Student: The target is the transcriptional repressor SdpR: MATLTKDYGKYALLMKALGDETRAKIFDMLSEGEKCACNILEEFNITQPTLSYHMKILCESGLVNSRRDGVWTKYSINKESLDTIKIFFDDINMRFGK

The starting binder is an antibody Fv: VH: DVQLQESGPGLVKPSQSLSLTCSVTGYSISPYSLENWIRQFPGNKLEWMGYIDGFGDTIYNPSLKNRVSITRDTSKNQFFLKLNSVTAEDTARYYCTRETDESHYWGQGTLVTVSA VL: DIVMTQSQKFMSTSVGDRVSITCKASQNISLFLAWYQQKPGQSPKLLIYSATKRYTGVPDRFTGSGSGTDFTLTINNMKSEDLADYFCQQQSGDSFTFGAGTKLELK

Predicted complex (target, then binder):
């Protein structure tokens, strides 16, 4: 089962979610803490509906968590998913040196 | 660059369904995010009808929710509008649009007249 | 539904004037407002999004301002090519409602 727990579909999903300039910048911004759509939108030249689509990609990949706070949606990094990507690359790097 | 063109019947009888196609051609570096239908009535009033996103999920104007559907065929680079149970009040110029981060593309619009 | 009101249906103006077009939302929409320009026989064109940000290629004589419920599109040094219909649109709710439009005309 340990060999079968390498989920390349999950890795691909996470990497595809970050494989966009706008989404990579958004993810980096969230390192500062939880943010609402209005905070994020101030830093980008995109409309609110387009931002909502980007956030949907990040959330459905598992990289970003969302929660409702009244009329606002707030976003934060999912540490477990971030660690998954990190461990995947760390494992490759460790084996590559051999 | 990206170009959008609406097509479909220009005349539809009351109580029938209106069906339109938006054909997208040209090159875009960025993936699109949203594809919309917007109509403009005689007298110039604009109404957003809905969009379909890159997941295929749709959001519709609540005033039209039970009559409108938006679908797409990614293999043909087309998306579609269907409006059921039309009346003369649905006579309008219908536009399709596509959004990317950088650009908002509009078709020329197609006039649809609903009359007996 | 969020109602968008453009109280001035027509505005008379002259080349070189400073023109201000207003739009009022029936509830707080934060900065989620767009402005469109439509010339006769053409599709609407995006001018301003997020209340204040100019879309690519829009001249800097076009300025958007406001937040919450009261919004303004200002055209400084009006030119003949600016004679058009102008529409606001809210992008806060789930209906993305347009105002009824304001038509700029020559005096």
């Amino acid at each position: 089962m340990a060999t079968l727990t390498k989920d390349y579909g999950k890795y691909a999903l996470l990497m595809k979610a970050l494989g966009d300039e706008t989404r990579a910048k958004i993810f980096d911004m969230l390192s500062e803490g939880e943010k609402c759509a209005c905070n994020i939108l101030e830093e980008f030249n995109i409309t609110q509906p387009t931002l909502s689509y980007h956030m949907k990609i990040l959330c459905e990949s598992g990289l970003v968590n969302s929660r409702r706070d009244g009329v606002w949606t707030k976003y934060s990094i999912n540490k477990e998913s971030l660690d998954t990507i990190k461990i995947f690359f760390d494992d490759i790097n460790m084996r590559f040196g051999k | 660059d990206v170009q959008l063109q609406e097509s479909g019947p220009g005349l539809v009888k009351p109580s029938q369904s209106l069906s339109l196609t938006c054909s997208v051609t040209g090159y875009s570096i960025s993936p699109y995010s949203l594809e919309n239908w917007i109509r403009q009535f005689p007298g110039n009033k604009l109404e957003w009808m809905g969009y379909i996103d890159g997941f295929g999920d749709t959001i519709y104007n609540p005033s039209l929710k039970n009559r409108v559907s938006i679908t797409r065929d990614t293999s043909k680079n087309q998306f579609f509008l269907k409006l059921n149970s039309v009346t003369a009040e649905d006579t309008a110029r219908y536009y399709c649009t596509r959004e990317t981060d950088e650009s908002h593309y509009w078709g020329q619009g197609t006039l649809v007249t609903v009359s007996a | 539904d969020i109602v968008m009101t453009q109280s001035q249906k027509f505005m008379s103006t002259s080349v070189g004037d400073r023109v201000s077009i207003t739009c009022k939302a029936s509830q707080n929409i934060s900065l989620f407002l767009a402005w469109y320009q439509q010339k006769p026989g053409q599709s609407p064109k995006l001018l301003i999004y997020s209340a204040t940000k100019r879309y690519t290629g829009v001249p800097d004589r076009f300025t958007g301002s406001g937040s919450g419920t009261d919004f303004t599109l200002t055209i400084n040094n009006m030119k003949s090519e600016d004679l058009a219909d102008y529409f606001c649109q809210q992008q806060s709710g789930d209906s993305f409602t347009f105002g009824a439009g304001t038509k700029l005309e020559l005096k």

Where do they meet?

Tutor: The heavy chain faces a target helix bearing Pro49, Thr50, Tyr53, His54 and Lys56. The light chain covers target Leu41 to Pro49 and reaches Trp72. Binder residues are labelled heavy or light, and numbering is sequential along each chain. All structures and outcomes here are computed, and none is confirmed by experiment. Each variant is made from, and compared with, the template, meaning the best design so far.

Student: Heavy Ser33 hydrogen-bonds to target Thr50 and touches Tyr53, heavy Leu34 rests on Pro49, and light Phe32 meets Leu41, Gln48 and Trp72. How do heavy p.Ser33Ile, heavy p.Leu34Asp and light p.Phe32Met affect the bound state?

Tutor: It is predicted to be greatly destabilised, with no reliable pose. A charge against nonpolar target Pro49 may be costly, but the three replacements cannot be separated.

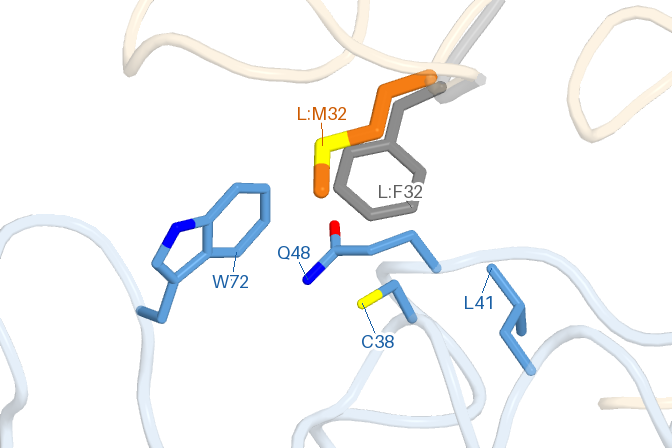
Light p.Phe32Met, laid onto the template's pose near target Leu41, Gln48 and Trp72, with the old side chain gray, the new orange and target residues blue. Only one of the repeated predictions is pictured each time, with dashes for its possible hydrogen bonds; the discussion ignores those that don't recur across predictions.

Student: In CDR-L2, light Ser50 grazes target Leu41 and Ile46, while light Lys53 hydrogen-bonds to the backbone of Leu41, Glu42 and Phe44. What do light p.Ser50Phe and p.Lys53Ile mean for engagement?

Tutor: Weaker engagement is predicted, and the placement is uncertain. Isoleucine's side chain cannot donate hydrogen bonds to backbone carbonyls, which plausibly contributes.

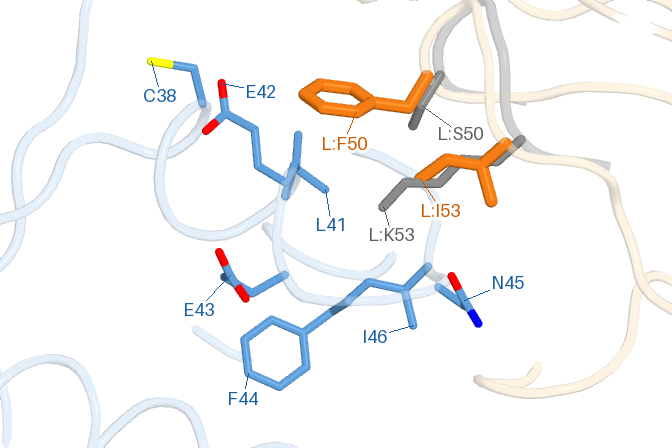
Light p.Lys53Ile and p.Ser50Phe beside target Leu41, Glu42, Phe44 and Ile46.

Student: Heavy Tyr51 has no consistent target contact, and light Gln91 lies against target Pro49. Does binding rise after heavy p.Tyr51Trp and light p.Gln91Asn?

Tutor: No, predicted binding falls. Shorter asparagine might lose reach, or tryptophan might crowd its neighbours, but there is no dependable structure to tell us.

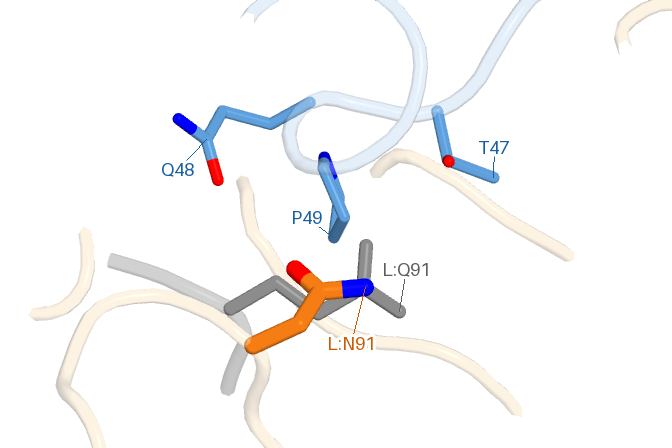
Light p.Gln91Asn near target Thr47, Gln48 and Pro49.

Student: Heavy Asp53 and Asp57 both form salt bridges with target Lys56, the first also touching Tyr53 and the second lying near Glu60. Light framework Tyr49 covers target Asn45 to Thr47. Does a variant with heavy p.Asp53Asn, heavy p.Asp57Leu and light p.Tyr49Phe outperform the template?

Tutor: No, it is predicted to underperform, without a clear binding mode. Removing both negative partners of target Lys56 is a likely cost, though the lost tyrosine hydroxyl could also matter.

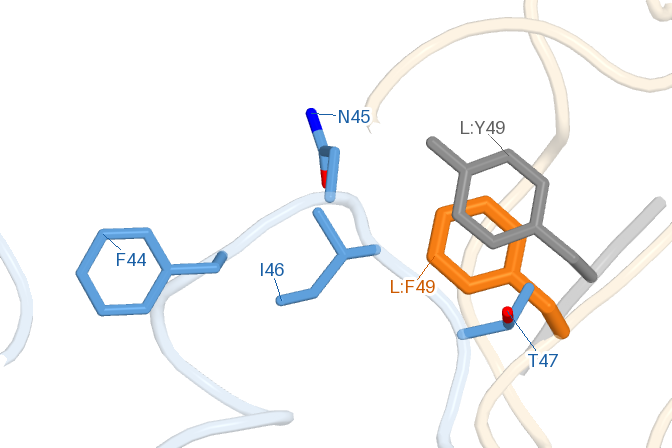
Light p.Tyr49Phe alongside target Asn45, Ile46 and Thr47.

Student: Heavy Gly54 in CDR-H2 just brushes target Tyr53. Would you expect heavy p.Gly54Leu to destabilise the complex?

Tutor: Yes, destabilisation is expected, and no convincing arrangement emerges. The loop may need glycine's backbone freedom, or lack room for leucine.

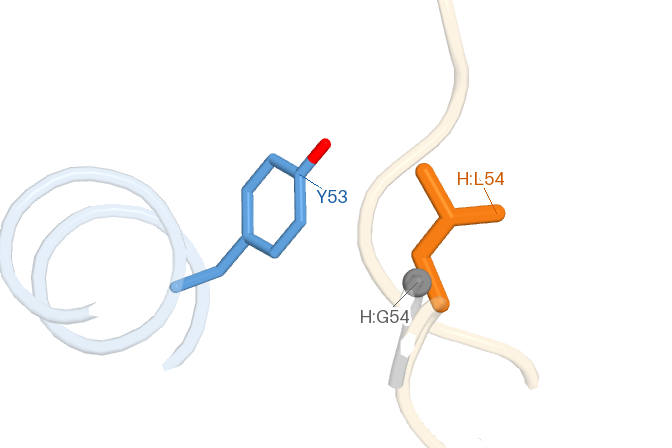
Heavy p.Gly54Leu next to target Tyr53.

Student: Light Ser30 touches target Trp72, and light Ser50 skims Leu41 and Ile46. Do light p.Ser30Gly and p.Ser50Leu make the binder stickier?

Tutor: No, it is modelled as less sticky. Its contacts are too uncertain to explain why.

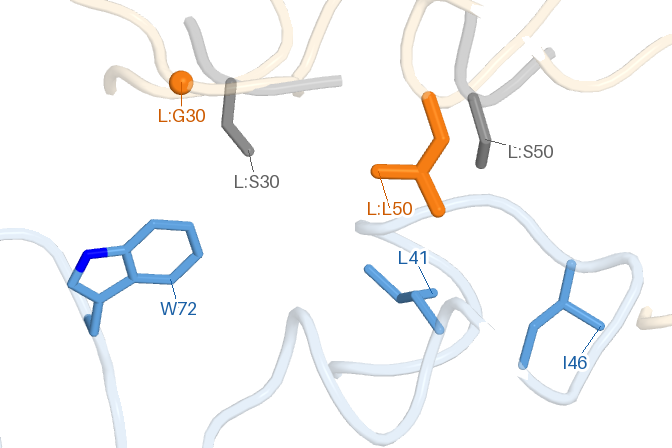
Light p.Ser50Leu and p.Ser30Gly with target Leu41, Ile46 and Trp72.

Student: Heavy Asp101 in CDR-H3 hydrogen-bonds to target Thr22 and His54, touches Ile46 and lies near Asp20. What is the impact of heavy p.Asp101Glu on the bound state?

Tutor: The computed bound state is destabilised and its geometry unresolved. The charge is unchanged, so the extra methylene probably carries the carboxylate away from its hydrogen-bond partners.

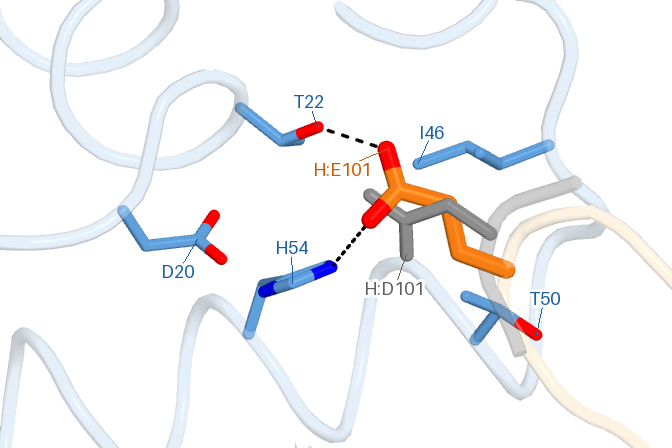
Heavy p.Asp101Glu among target Asp20, Thr22, Ile46 and His54.

Student: Heavy Leu34 and light Phe96 both press against target Pro49. What consequence do you predict for heavy p.Leu34Phe with light p.Phe96Trp?

Tutor: Probably weaker engagement, and the prediction offers no trustworthy pose. Enlarging two side chains around one proline may overfill the space.

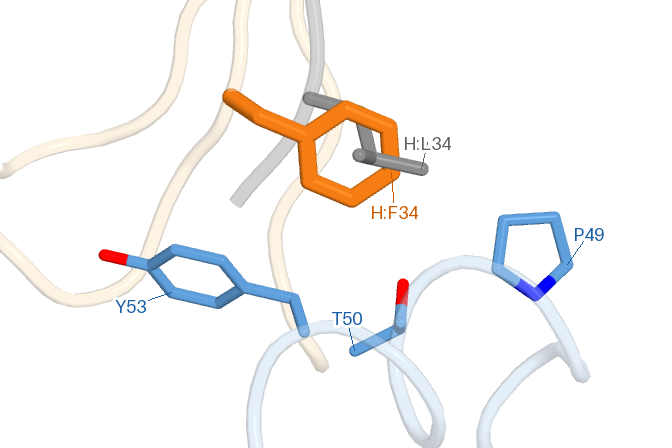
Heavy p.Leu34Phe near target Pro49, Thr50 and Tyr53.

Student: Heavy Ser33 contacts target Thr50 and Tyr53, light Phe32 contacts Leu41, Gln48 and Trp72, and light Gly93 has no regular partner. Does binding rise with heavy p.Ser33Gly, light p.Phe32Val and light p.Gly93Pro?

Tutor: Yes, predicted binding rises, and this becomes the template. Light Val32 and Pro93 both sit against target Gln48 and Trp72, and light Gln91 gains a backbone hydrogen bond to Gln48. Heavy Gly33 gives up the bond to target Thr50. A better light-chain fit may outweigh that loss, though no single replacement can take the credit.

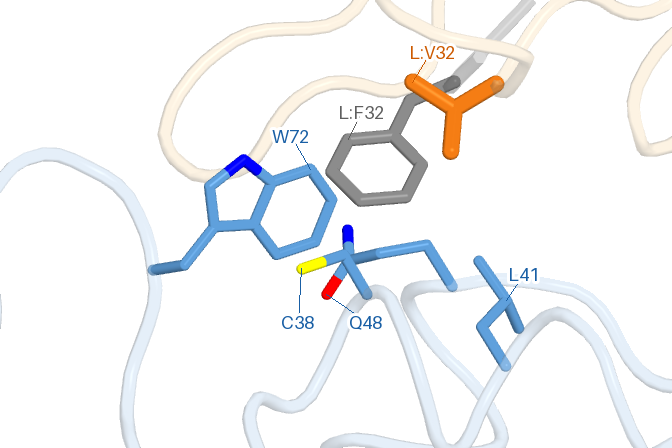
Light p.Phe32Val facing target Leu41, Gln48 and Trp72.

Student: Light Ser92 in CDR-L3 hardly reaches target Gln48. Is it fair to say light p.Ser92Met outperforms the template?

Tutor: Yes, it is predicted to, and it is carried forward. Light Met92 lies against target Val71 and Trp72, so its longer, flexible side chain probably buries nonpolar surface that serine cannot reach.

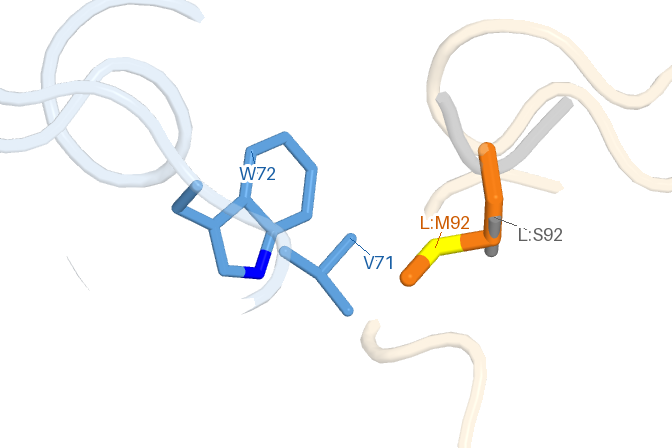
Light p.Ser92Met with target Val71 and Trp72.

Student: Light Ser30 in CDR-L1 now only grazes target Trp72. Would light p.Ser30Asp destabilise the complex?

Tutor: No, expected stability stays about the same, and the template stands. Light Asp30 hydrogen-bonds to target Trp72, but that may merely replace a bond to water.

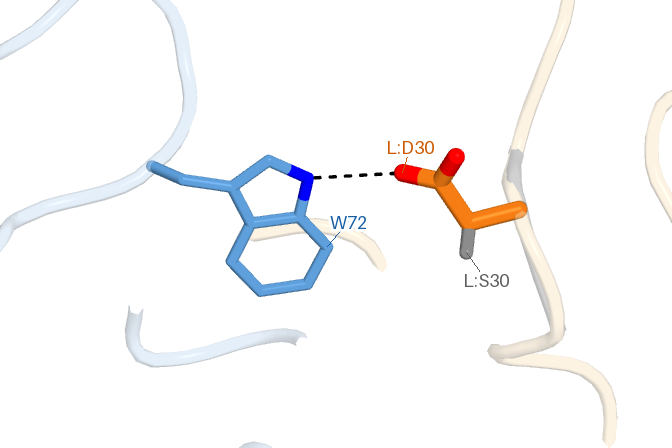
Light p.Ser30Asp beside target Trp72.

Student: Heavy Glu35 makes no lasting target contact, light Leu31 touches target Glu42, and light Ser50 brushes Leu41 and Ile46. Do heavy p.Glu35Ser, light p.Leu31Lys and light p.Ser50Tyr make it stickier?

Tutor: No, it is predicted to be about equally sticky, so the template stays. Light Lys31 forms a salt bridge with target Glu42. Light Tyr50 covers target Leu41 and Glu42, hydrogen-bonding to Glu42 and the Cys38 backbone. However, light Pro93 loses target Trp72; that, or removing heavy Glu35, may offset the gains.

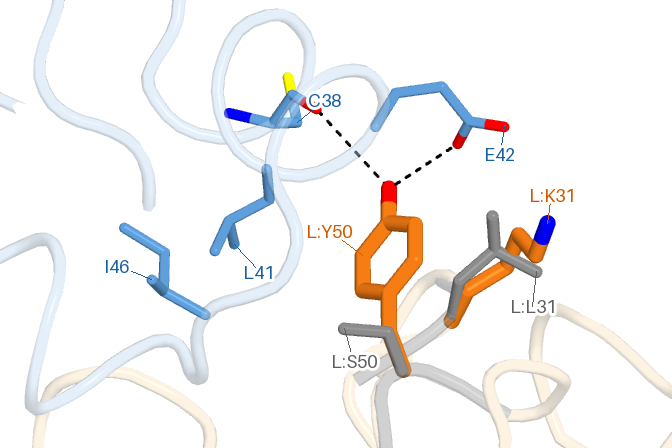
Light p.Ser50Tyr and p.Leu31Lys near target Cys38, Leu41 and Glu42.

Student: Heavy Phe55 lies across target Tyr53, Lys56, Ile57 and Glu60. How does heavy p.Phe55Asp, together with light p.Leu31Lys and p.Ser50Tyr, affect the bound state?

Tutor: The modelled bound state is stabilised, and all three enter the template. Heavy Asp55 trades aromatic packing for a salt bridge with target Lys56, although it and heavy Asp57 lie near the like charge of Glu60. Light Lys31 and Tyr50 again engage target Glu42. Charge pairing at both sites plausibly helps, but since this variant also retains heavy Glu35, the aspartate's share is unknown.

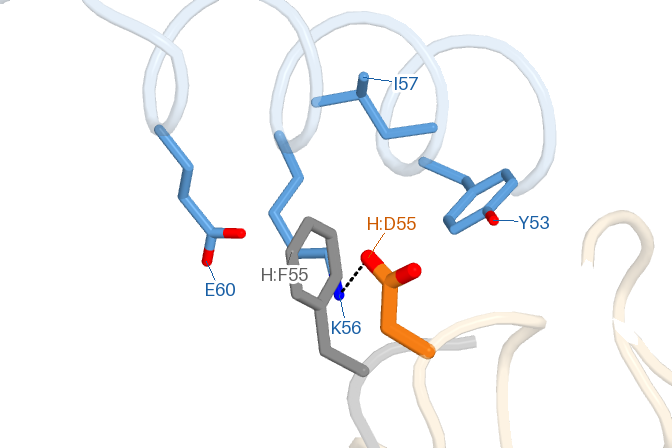
Heavy p.Phe55Asp by target Tyr53, Lys56, Ile57 and Glu60.

Student: Heavy Tyr32 in CDR-H1 leans on target Tyr53, and light Ser30 skims Trp72. What do you predict for heavy p.Tyr32Glu with light p.Ser30Asp?

Tutor: Essentially no change in predicted engagement, so the template stands. Heavy Glu32 finds no stable partner, light Asp30 hydrogen-bonds to target Trp72, and heavy Asp55 adds packing against Lys56. Gains and losses may cancel.

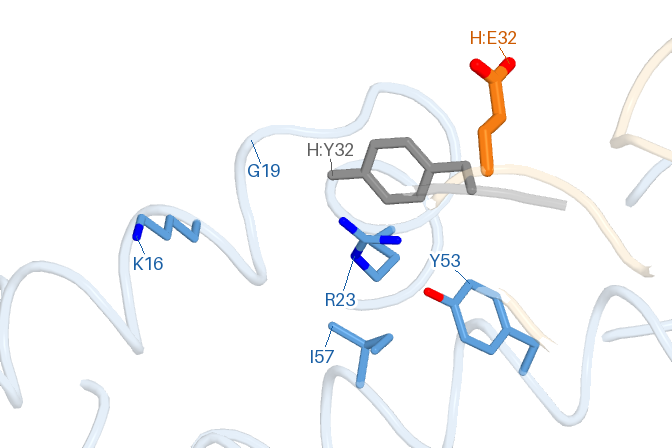
Heavy p.Tyr32Glu with target Lys16, Arg23 and Tyr53.

Student: Heavy Leu34 touches target Pro49 and Tyr53, light Val32 touches Gln48 and Trp72, and light Tyr50 covers Leu41 and bonds to Glu42. Does binding rise after heavy p.Leu34Phe, light p.Val32Phe and light p.Tyr50Phe?

Tutor: No, computed binding falls. Heavy Phe34 meets target Pro49 and Thr50 but leaves Tyr53, while light Phe32 adds Ala37, Cys38 and Leu41. Light Phe50 keeps its packing but cannot hydrogen-bond to target Glu42, and light Met92 loses Val71. The added aromatic contact apparently fails to repay those losses.

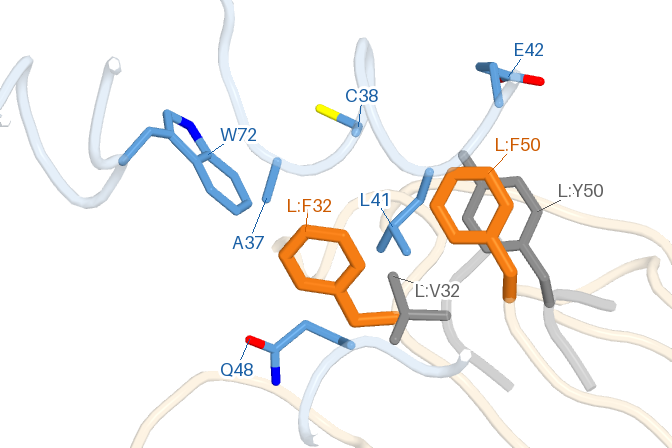
Light p.Val32Phe and p.Tyr50Phe among target Cys38, Leu41, Glu42, Gln48 and Trp72.

Student: The backbone of heavy Pro31 hydrogen-bonds to target Tyr53, which heavy Tyr32 also touches. Does the variant with heavy p.Pro31Glu and p.Tyr32Glu outperform the template?

Tutor: Yes, it does in the prediction, and it becomes the template. Heavy Glu31 has no persistent target contact, but heavy Glu32 now forms a salt bridge with target Arg23 and rests on Tyr53, despite nearby Asp20. That bridge is absent with heavy Pro31 in place, suggesting that replacing proline lets the loop reposition its neighbour.

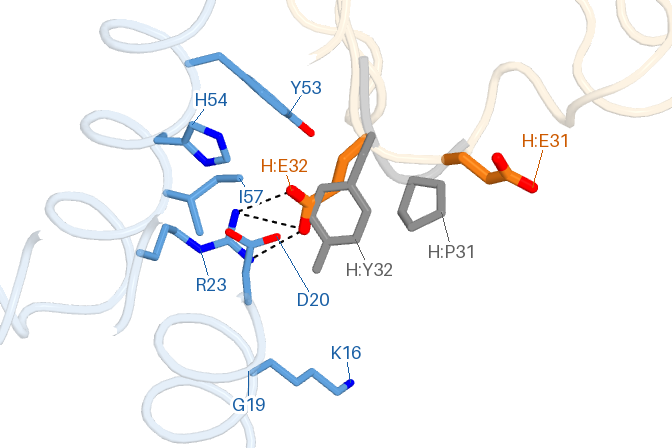
Heavy p.Tyr32Glu and p.Pro31Glu near target Asp20, Arg23 and Tyr53.

Student: Light Ser30 still makes only glancing contact with target Trp72. Would you expect light p.Ser30Thr to destabilise the complex?

Tutor: No, predicted stability is about the same, and serine stays. Threonine's contact is just as marginal, so its methyl group seems to add little.

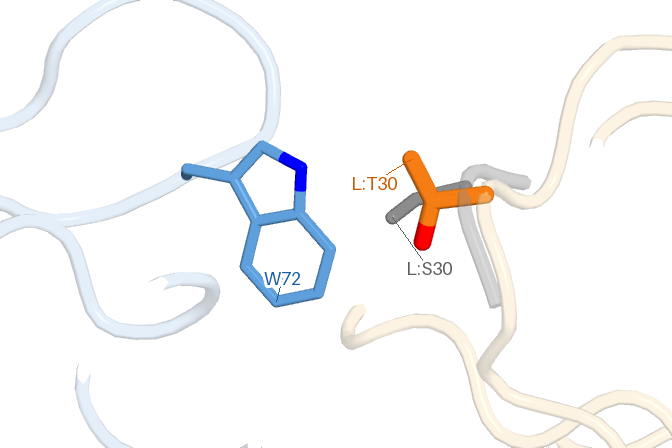
Light p.Ser30Thr next to target Trp72.

Student: Heavy Leu34 sits against target Pro49 and Tyr53. Does heavy p.Leu34Glu make the binder stickier?

Tutor: No, it is predicted to be far less sticky. Heavy Glu34 keeps target Tyr53 but loses Pro49. Burying a charge in a nonpolar contact is the likely penalty, consistent with the large drop in the variant carrying aspartate here.

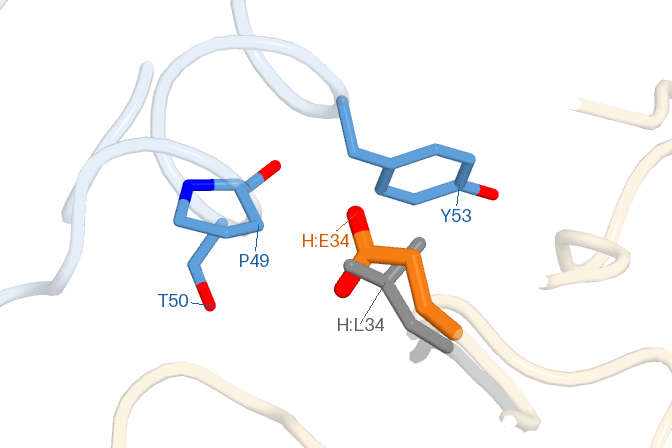
Heavy p.Leu34Glu beside target Pro49, Thr50 and Tyr53.

Student: Which design is best overall?

Tutor: The one carrying heavy p.Pro31Glu, p.Tyr32Glu, p.Ser33Gly and p.Phe55Asp, with light p.Leu31Lys, p.Phe32Val, p.Ser50Tyr, p.Ser92Met and p.Gly93Pro. It is predicted to bind far better than the start, with a confidently modelled interface.

Its sequence is: VH: DVQLQESGPGLVKPSQSLSLTCSVTGYSISEEGLENWIRQFPGNKLEWMGYIDGDGDTIYNPSLKNRVSITRDTSKNQFFLKLNSVTAEDTARYYCTRETDESHYWGQGTLVTVSA VL: DIVMTQSQKFMSTSVGDRVSITCKASQNISKVLAWYQQKPGQSPKLLIYYATKRYTGVPDRFTGSGSGTDFTLTINNMKSEDLADYFCQQQMPDSFTFGAGTKLELK

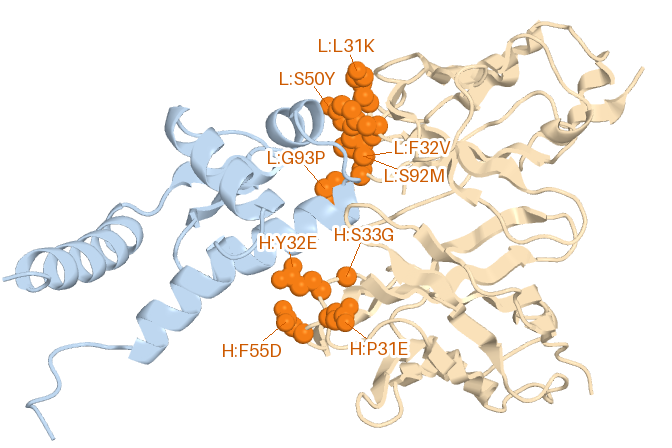
The whole final complex, with the target pale blue, the binder pale orange and side chains that differ from the start as orange spheres.

Student: So what does this target want from a binder?

Tutor: The predictions favour a snug, uncharged centre around target Pro49, made by heavy Leu34 and light Gln91 and Phe96. Beside it, they favour moderately sized nonpolar residues, light Val32, Met92 and Pro93, over target Gln48, Val71 and Trp72. Of those three, only methionine's benefit is isolated.

Around that centre they favour matched polar groups. Heavy Asp53, Asp55 and Asp57 surround target Lys56, heavy Glu32 pairs with Arg23, and light Asp94 pairs with Arg68. Light Lys31 and Tyr50 hold target Glu42, while light Tyr49 and Lys53 bond to the nearby target backbone. Heavy Glu99 bonds to target Thr47 and Thr50, and heavy Asp101 to Thr22 and His54.

They argue against an acid at heavy 34, a longer acid at heavy 101 and leucine at heavy 54. Less certainly, since those replacements come in groups, they disfavour larger rings around target Pro49 and removing the partners of target Lys56 or the backbone around Glu42. At light 30, even an added hydrogen bond brings no predicted gain.